# Side-chain replacements in a minibinder for a head-tail adaptor protein

The target is the head-tail adaptor protein from Hyphomicrobiales.

Target sequence: MSGIGALRHRLTHQTPLEVPDGAGGVARSFISVDMLWGAVEEVSTAYGLGEDRPRAARVLRVTVRAPNTIAAGDRLIHAGRVLAVESIIDADGRGRFHRIRCSEEQA

Starting binder sequence: QNLSPEELAERLVEIFLDTMDKIQEARRKRDAKAAEAAFRFFKGVAEKHPAPLARLYDIARLTFESTMKALQ

Predicted complex (target, then binder):
Amino acid sequence: MSGIGALRHRLTHQTPLEVPDGAGGVARSFISVDMLWGAVEEVSTAYGLGEDRPRAARVLRVTVRAPNTIAAGDRLIHAGRVLAVESIIDADGRGRFHRIRCSEEQA
Amino acid sequence: QNLSPEELAERLVEIFLDTMDKIQEARRKRDAKAAEAAFRFFKGVAEKHPAPLARLYDIARLTFESTMKALQ
């Protein structure tokens, strides 16, 4: 029941929606597009990025089933916390699971 | 109609979510024609609104392709 194979955390997948702002730029918002189950683990080496910096980003590893539509630039909401999707790889080499590197900005 | 950009975006998201529901239902029923019709309709909408729907179109397309593969 532990580790990567335990996909028991509820995640909301959000993707950006960009709307022109009338001044030559865009306003970005995020739209909830799906719910899925995943494993969520903190990467232990994240604390080495500067313990004395308030608001340091925490790095997390999220595992979900493939196929899915998650891409870099999307967000995963976990227990009300926003995880920014940075990269995605094939976790098992057989296309059944994706390992997603996420960051969470600390308040 | 005279929708604000925000109202149009909300309407487009509603259409997207309805499309995803229809593709999922078609997958459960193993109804490839229903899945194709739902995706084709949304593709037409996305072609008229390419900037707001760029990511949502990608999501719908990947979901449709996964569904069609599962129905082989």

All structures and outcomes here are computed predictions, and none has been checked by experiment.

## 1. F16A and R55E

Problem: What happens when the starting binder takes F16A in helix 1 and R55E in helix 3?

Solution: Predicted affinity decreases sharply, so the start remains the working design. Binder Phe16 originally rests on target Val33, while binder Arg55 hydrogen-bonds to target Thr15 and the Thr69 backbone and forms a salt bridge with Asp74. The candidate has no reliable placement. Glutamate may repel target Asp74, but losing the aromatic ring could also matter.

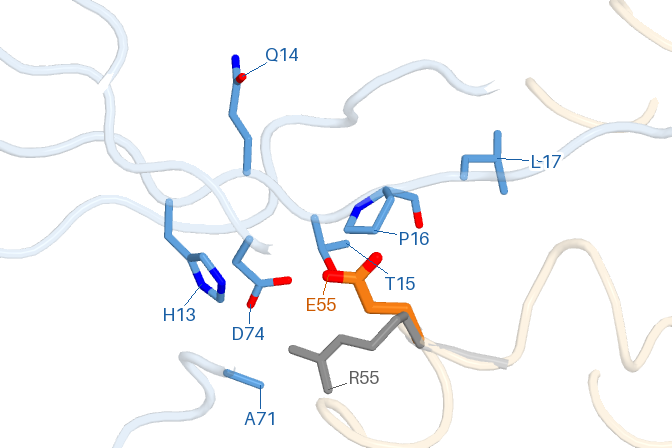
R55E overlaid on the earlier pose near target Thr15 and Asp74, with the old side chain gray, the new orange and target residues blue. Dashes in these pictures mark polar contacts in a single prediction; the text counts only contacts that most of the models share.

## 2. A9L and I59N

Problem: How does A9L in helix 1 combine with I59N in helix 3?

Solution: Predicted affinity is about unchanged, and neither replacement is kept. Binder Leu9 retains target Val19 and adds Leu17. Binder Asn59 loses isoleucine's contact with target Thr15, keeps Val33 and Thr69, and hydrogen-bonds to the latter. With new packing elsewhere along helix 3, gains and losses may cancel.

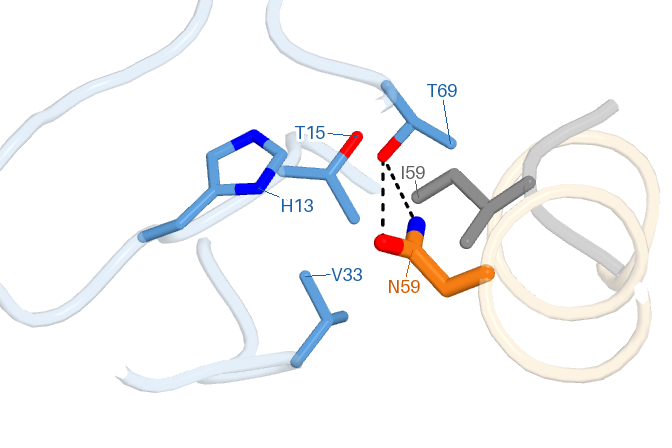
I59N beside target Thr15, Val33 and Thr69.

## 3. I59L

Problem: What does I59L do alone?

Solution: The result is a large predicted loss. Binder Ile59 nestles among target Thr15, Val33 and Thr69, whereas the leucine candidate cannot be placed with confidence. The two side chains are equal in size but branch differently, suggesting that shape matters here. Isoleucine stays.

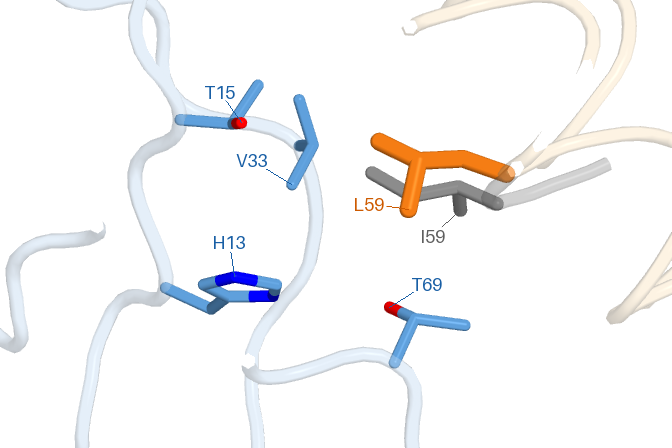
I59L near target His13, Thr15, Val33 and Thr69.

## 4. R55T and I59Y

Problem: What if helix 3 carries both R55T and I59Y?

Solution: The predicted effect is strongly negative, and the pair is dropped. No dependable binding arrangement emerges. Threonine lacks the reach and charge that link binder Arg55 to target Asp74, and tyrosine may crowd target Val33 and Thr69. Either could be responsible.

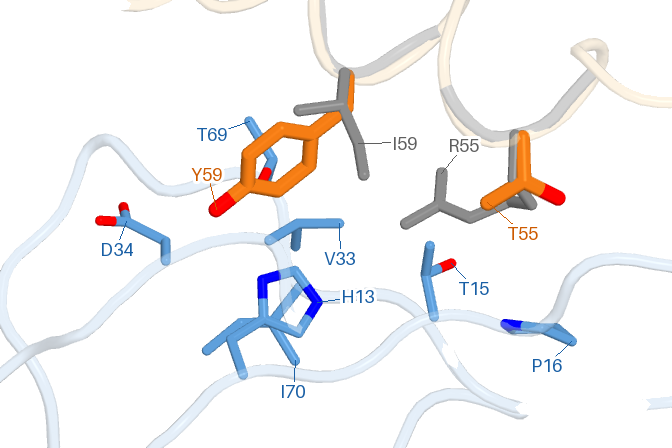
R55T and I59Y overlaid on the earlier pose near target Thr15, Val33 and Thr69.

## 5. V13L and R55T

Problem: How does R55T fare alongside V13L in helix 1?

Solution: Predicted affinity decreases steeply, leaving the working design as it is. Binder Val13 lies against target Ile31, but the candidate's position is too uncertain to assign contacts. Removing the polar bonds of binder Arg55 is a plausible cause, though leucine's share is unknown.

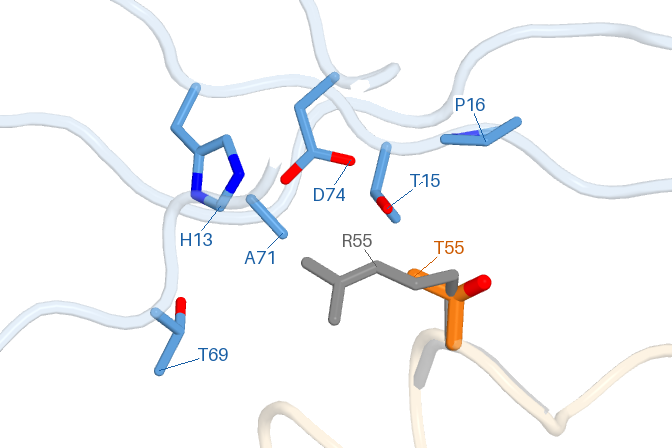
R55T overlaid on the earlier pose near target Thr15, Thr69 and Asp74.

## 6. L56H

Problem: What follows from L56H in helix 3?

Solution: A large predicted loss rules it out. Binder Leu56 only grazes target Thr15 and Val33, yet histidine leaves no convincing bound position. Those light contacts hardly explain the result; perhaps a polar ring sits poorly beside this largely nonpolar patch.

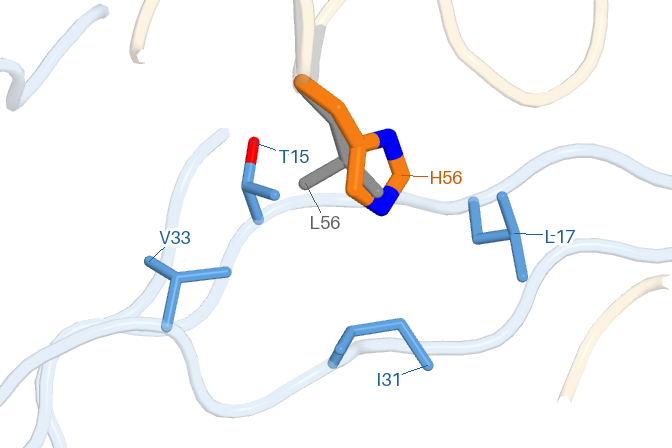
L56H overlaid on the earlier pose near target Thr15, Leu17, Ile31 and Val33.

## 7. V13I

Problem: What does one extra carbon, through V13I, do?

Solution: The predicted effect is roughly neutral, so valine stays. Binder Ile13 preserves valine's contact with target Ile31 and also reaches Leu17. Both are hydrophobic strand residues that suit isoleucine, but the added contact brings no evident benefit.

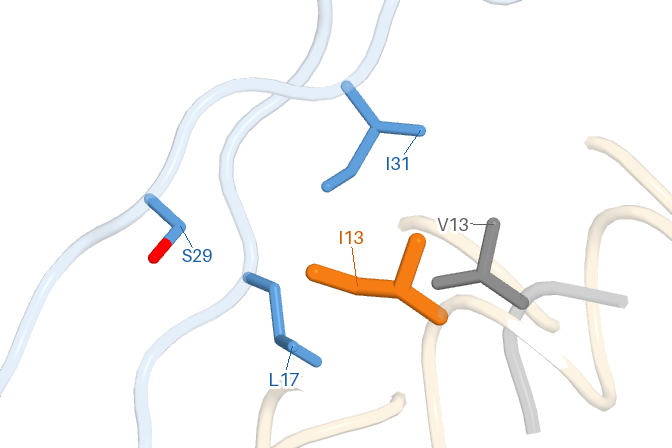
V13I beside target Leu17 and Ile31.

## 8. P52F and L53F

Problem: How do two phenylalanines in helix 3, P52F and L53F, affect the binder?

Solution: Predicted affinity increases, and this candidate becomes the working design. Where binder Pro52 skims target Leu17 and Glu18, Phe52 settles against Leu17. Binder Leu56 also gains target Leu17, while binder Val13 loses its packing against target Ile31. Position 53 has no stable target contact before or after. Better burial of target Leu17 may explain the gain, although neither replacement is tried alone.

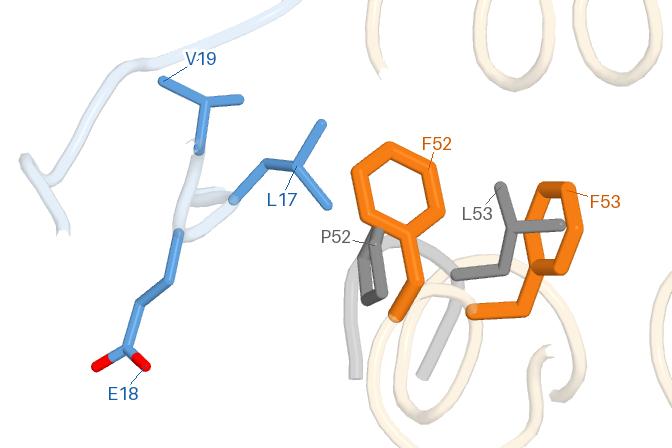
P52F and L53F with target Leu17, Glu18 and Val19.

## 9. E6V

Problem: What comes of removing a charge from helix 1 with E6V?

Solution: There is a predicted gain, and the replacement is carried forward. Binder Glu6 hydrogen-bonds to the backbone of target Gly22; Val6 instead leans on Pro20. Farther along the helix, binder Gln24 gains a hydrogen bond to target Asp34. Covering the nonpolar proline ring may be worth more than a loop hydrogen bond that competes with water.

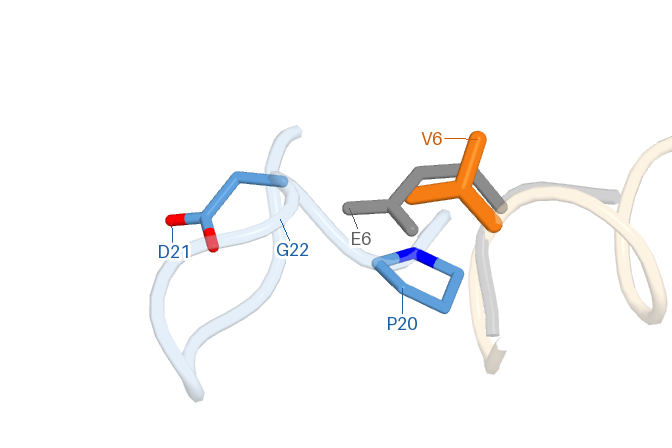
E6V beside target Pro20, Asp21 and Gly22.

## 10. R55S and I59W

Problem: How does this working design respond to R55S with I59W?

Solution: Predicted affinity decreases greatly, and both are discarded. The candidate finds no well-defined position. Serine cannot reproduce arginine's salt bridge to target Asp74, and tryptophan may be too bulky for isoleucine's place by target Val33, but their effects cannot be separated.

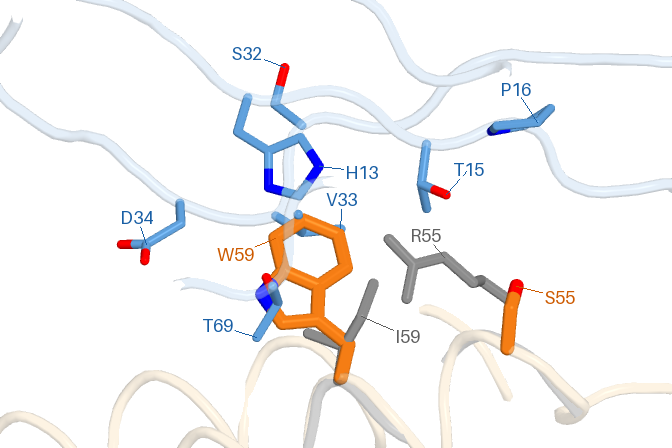
R55S and I59W overlaid on the earlier pose near target Thr15, Val33 and Thr69.

## 11. V6W

Problem: What does a larger hydrophobic side chain, V6W, do in helix 1?

Solution: The predicted effect is strongly negative, so binder Val6 remains. Tryptophan keeps the contact with target Pro20 and adds Asp21, so the contacts alone do not explain the loss. A bulky ring beside a charged loop residue may be costly.

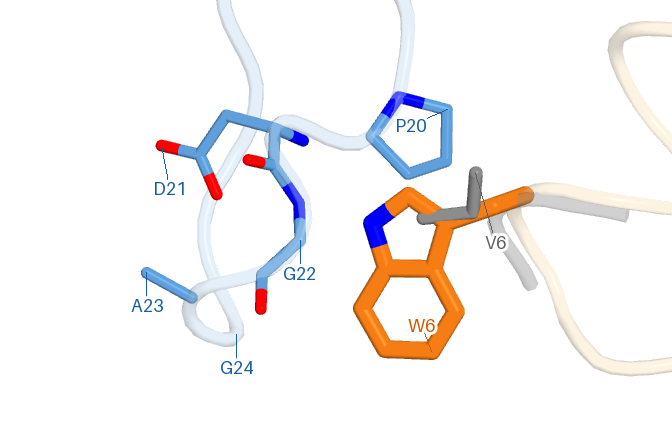
V6W near target Pro20, Asp21 and Gly22.

## 12. F16V and R55Y

Problem: What is the effect of pairing F16V with R55Y?

Solution: The pair brings a large predicted loss and is set aside. Its contacts cannot be reliably modelled. Valine may cover target Val33 less fully than phenylalanine, and tyrosine, although able to hydrogen-bond, offers target Asp74 no positive charge.

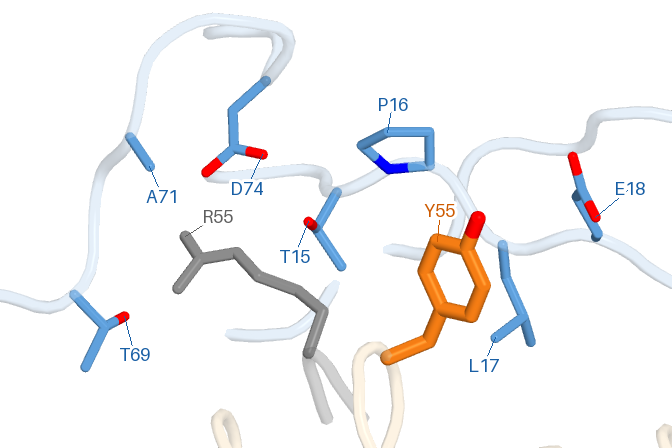
R55Y overlaid on the earlier pose near target Thr15, Thr69 and Asp74.

## 13. R40E and L56V

Problem: What happens with R40E in helix 2 and L56V in helix 3?

Solution: Predicted affinity decreases markedly, and neither is adopted. Binder Leu56 now spans target Leu17 and Ile31; the shorter valine holds only Leu17, though binder Ala9 gains target Val19. Position 40 has no lasting target contact either way. Reduced packing may be the cause, but an indirect effect of the charge reversal remains possible.

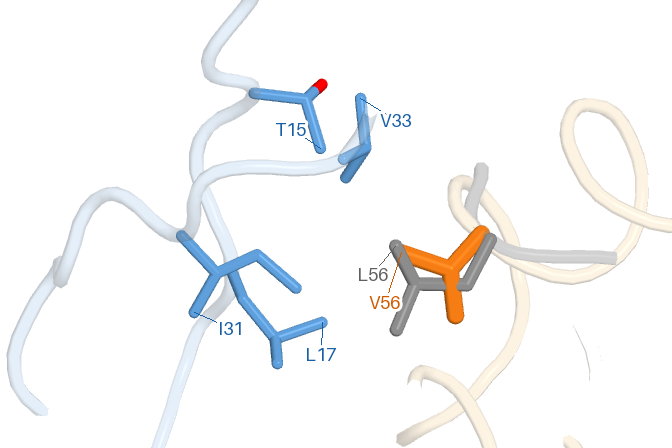
L56V beside target Leu17 and Ile31.

## 14. P5F and F52V

Problem: How does a candidate with P5F in helix 1 and F52V in helix 3 compare?

Solution: The predicted loss is large, and the working design stands. Binder Phe5 meets target Pro20 as proline does, but binder Val52 only brushes target Leu17. Binder Val6 and Ala9 lose target Pro20, and binder Gln24 loses its bond to target Asp34, while binder Val13 regains target Ile31. Either replacement might be shifting helix 1.

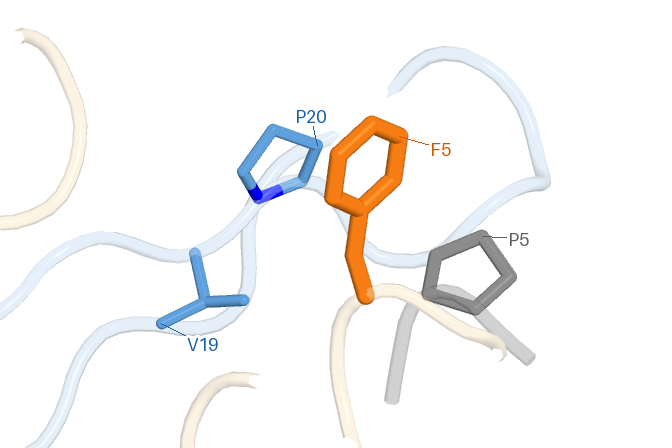
P5F beside target Val19 and Pro20.

## 15. V13I and Q24R

Problem: What does V13I do together with Q24R, also in helix 1?

Solution: The predicted effect is positive, and both enter the working design. Binder Val13 makes only glancing contact with target Leu17 and Ile31, whereas Ile13 presses against Leu17. Binder Arg24 replaces glutamine's hydrogen bond to target Asp34 with a salt bridge and also hydrogen-bonds to the Val33 backbone. The neutral result for V13I in candidate 7 hints that arginine matters more, but the surrounding design has since changed.

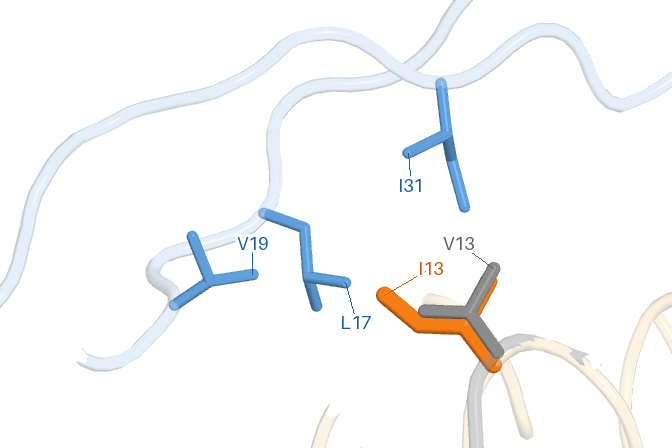
V13I near target Leu17, Val19 and Ile31.

## 16. R55Y and S66Y

Problem: What do two tyrosines in helix 3, R55Y and S66Y, produce?

Solution: Predicted affinity decreases sharply, so neither is retained. Binder Ser66 scarcely reaches target Pro67, and the candidate has no trustworthy placement. Losing the bonds made by binder Arg55 fits the earlier results, though crowding at position 66 could contribute.

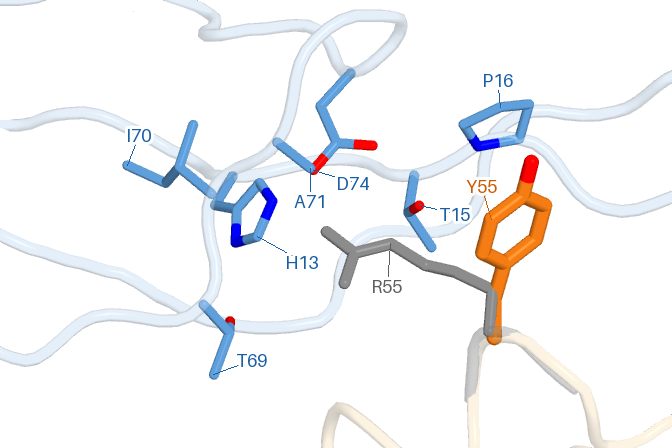
R55Y overlaid on the earlier pose near target Thr15, Thr69 and Asp74.

## 17. E47D and K48G

Problem: How do E47D and K48G in helix 2 play out?

Solution: Predicted affinity stays about level, and the working design is unchanged. Neither binder position contacts the target consistently, before or after, which probably explains the tolerance.

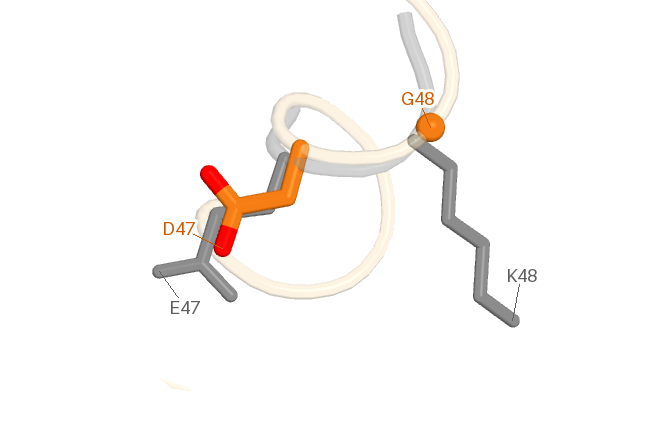
E47D and K48G, with no target residue close enough to draw.

## What this target wants

The best design is candidate 15, which combines E6V, V13I, Q24R, P52F and L53F for a large predicted gain over the start, with a confidently modelled interface.

Final binder sequence: QNLSPVELAERLIEIFLDTMDKIREARRKRDAKAAEAAFRFFKGVAEKHPAFFARLYDIARLTFESTMKALQ

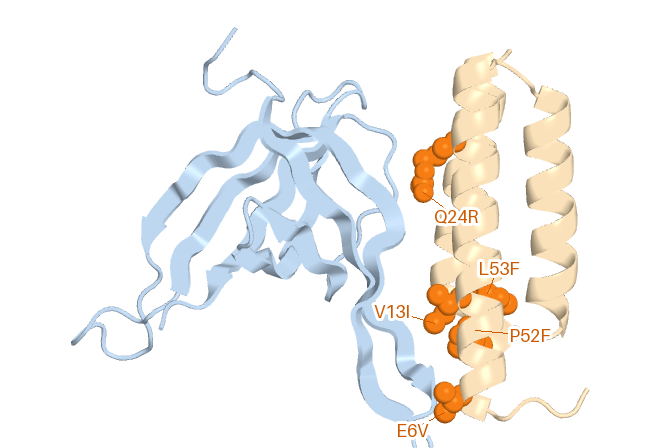
The final complex, with the target pale blue, the binder pale orange and side chains that differ from the start as orange spheres.

The predictions favor hydrophobic coverage of the target's strands by helices 1 and 3. Binder Pro5, Val6 and Ala9 supply compact side chains around target Pro20. Binder Ile13, aromatic Phe52 and Leu56 gather on target Leu17, with Leu56 also reaching target Ile31. Binder Phe16 and Ile59 cover target Val33, and binder Ile59 and Leu62 meet the target loop at Thr69.

They also favor two positive charges: binder Arg24 facing target Asp34, and binder Arg55 linking target Thr15, Thr69 and Asp74. Every candidate lacking Arg55 shows a large predicted loss, although each carries a second replacement.

On the binder, the predictions argue against tryptophan at 6, histidine at 56 and leucine at 59. Paired replacements suggest, less firmly, avoiding aromatic rings at 59 and smaller side chains at 16, 52 and 56. Asparagine at 59 is tolerated alongside A9L, so fit may matter more there than hydrophobicity alone.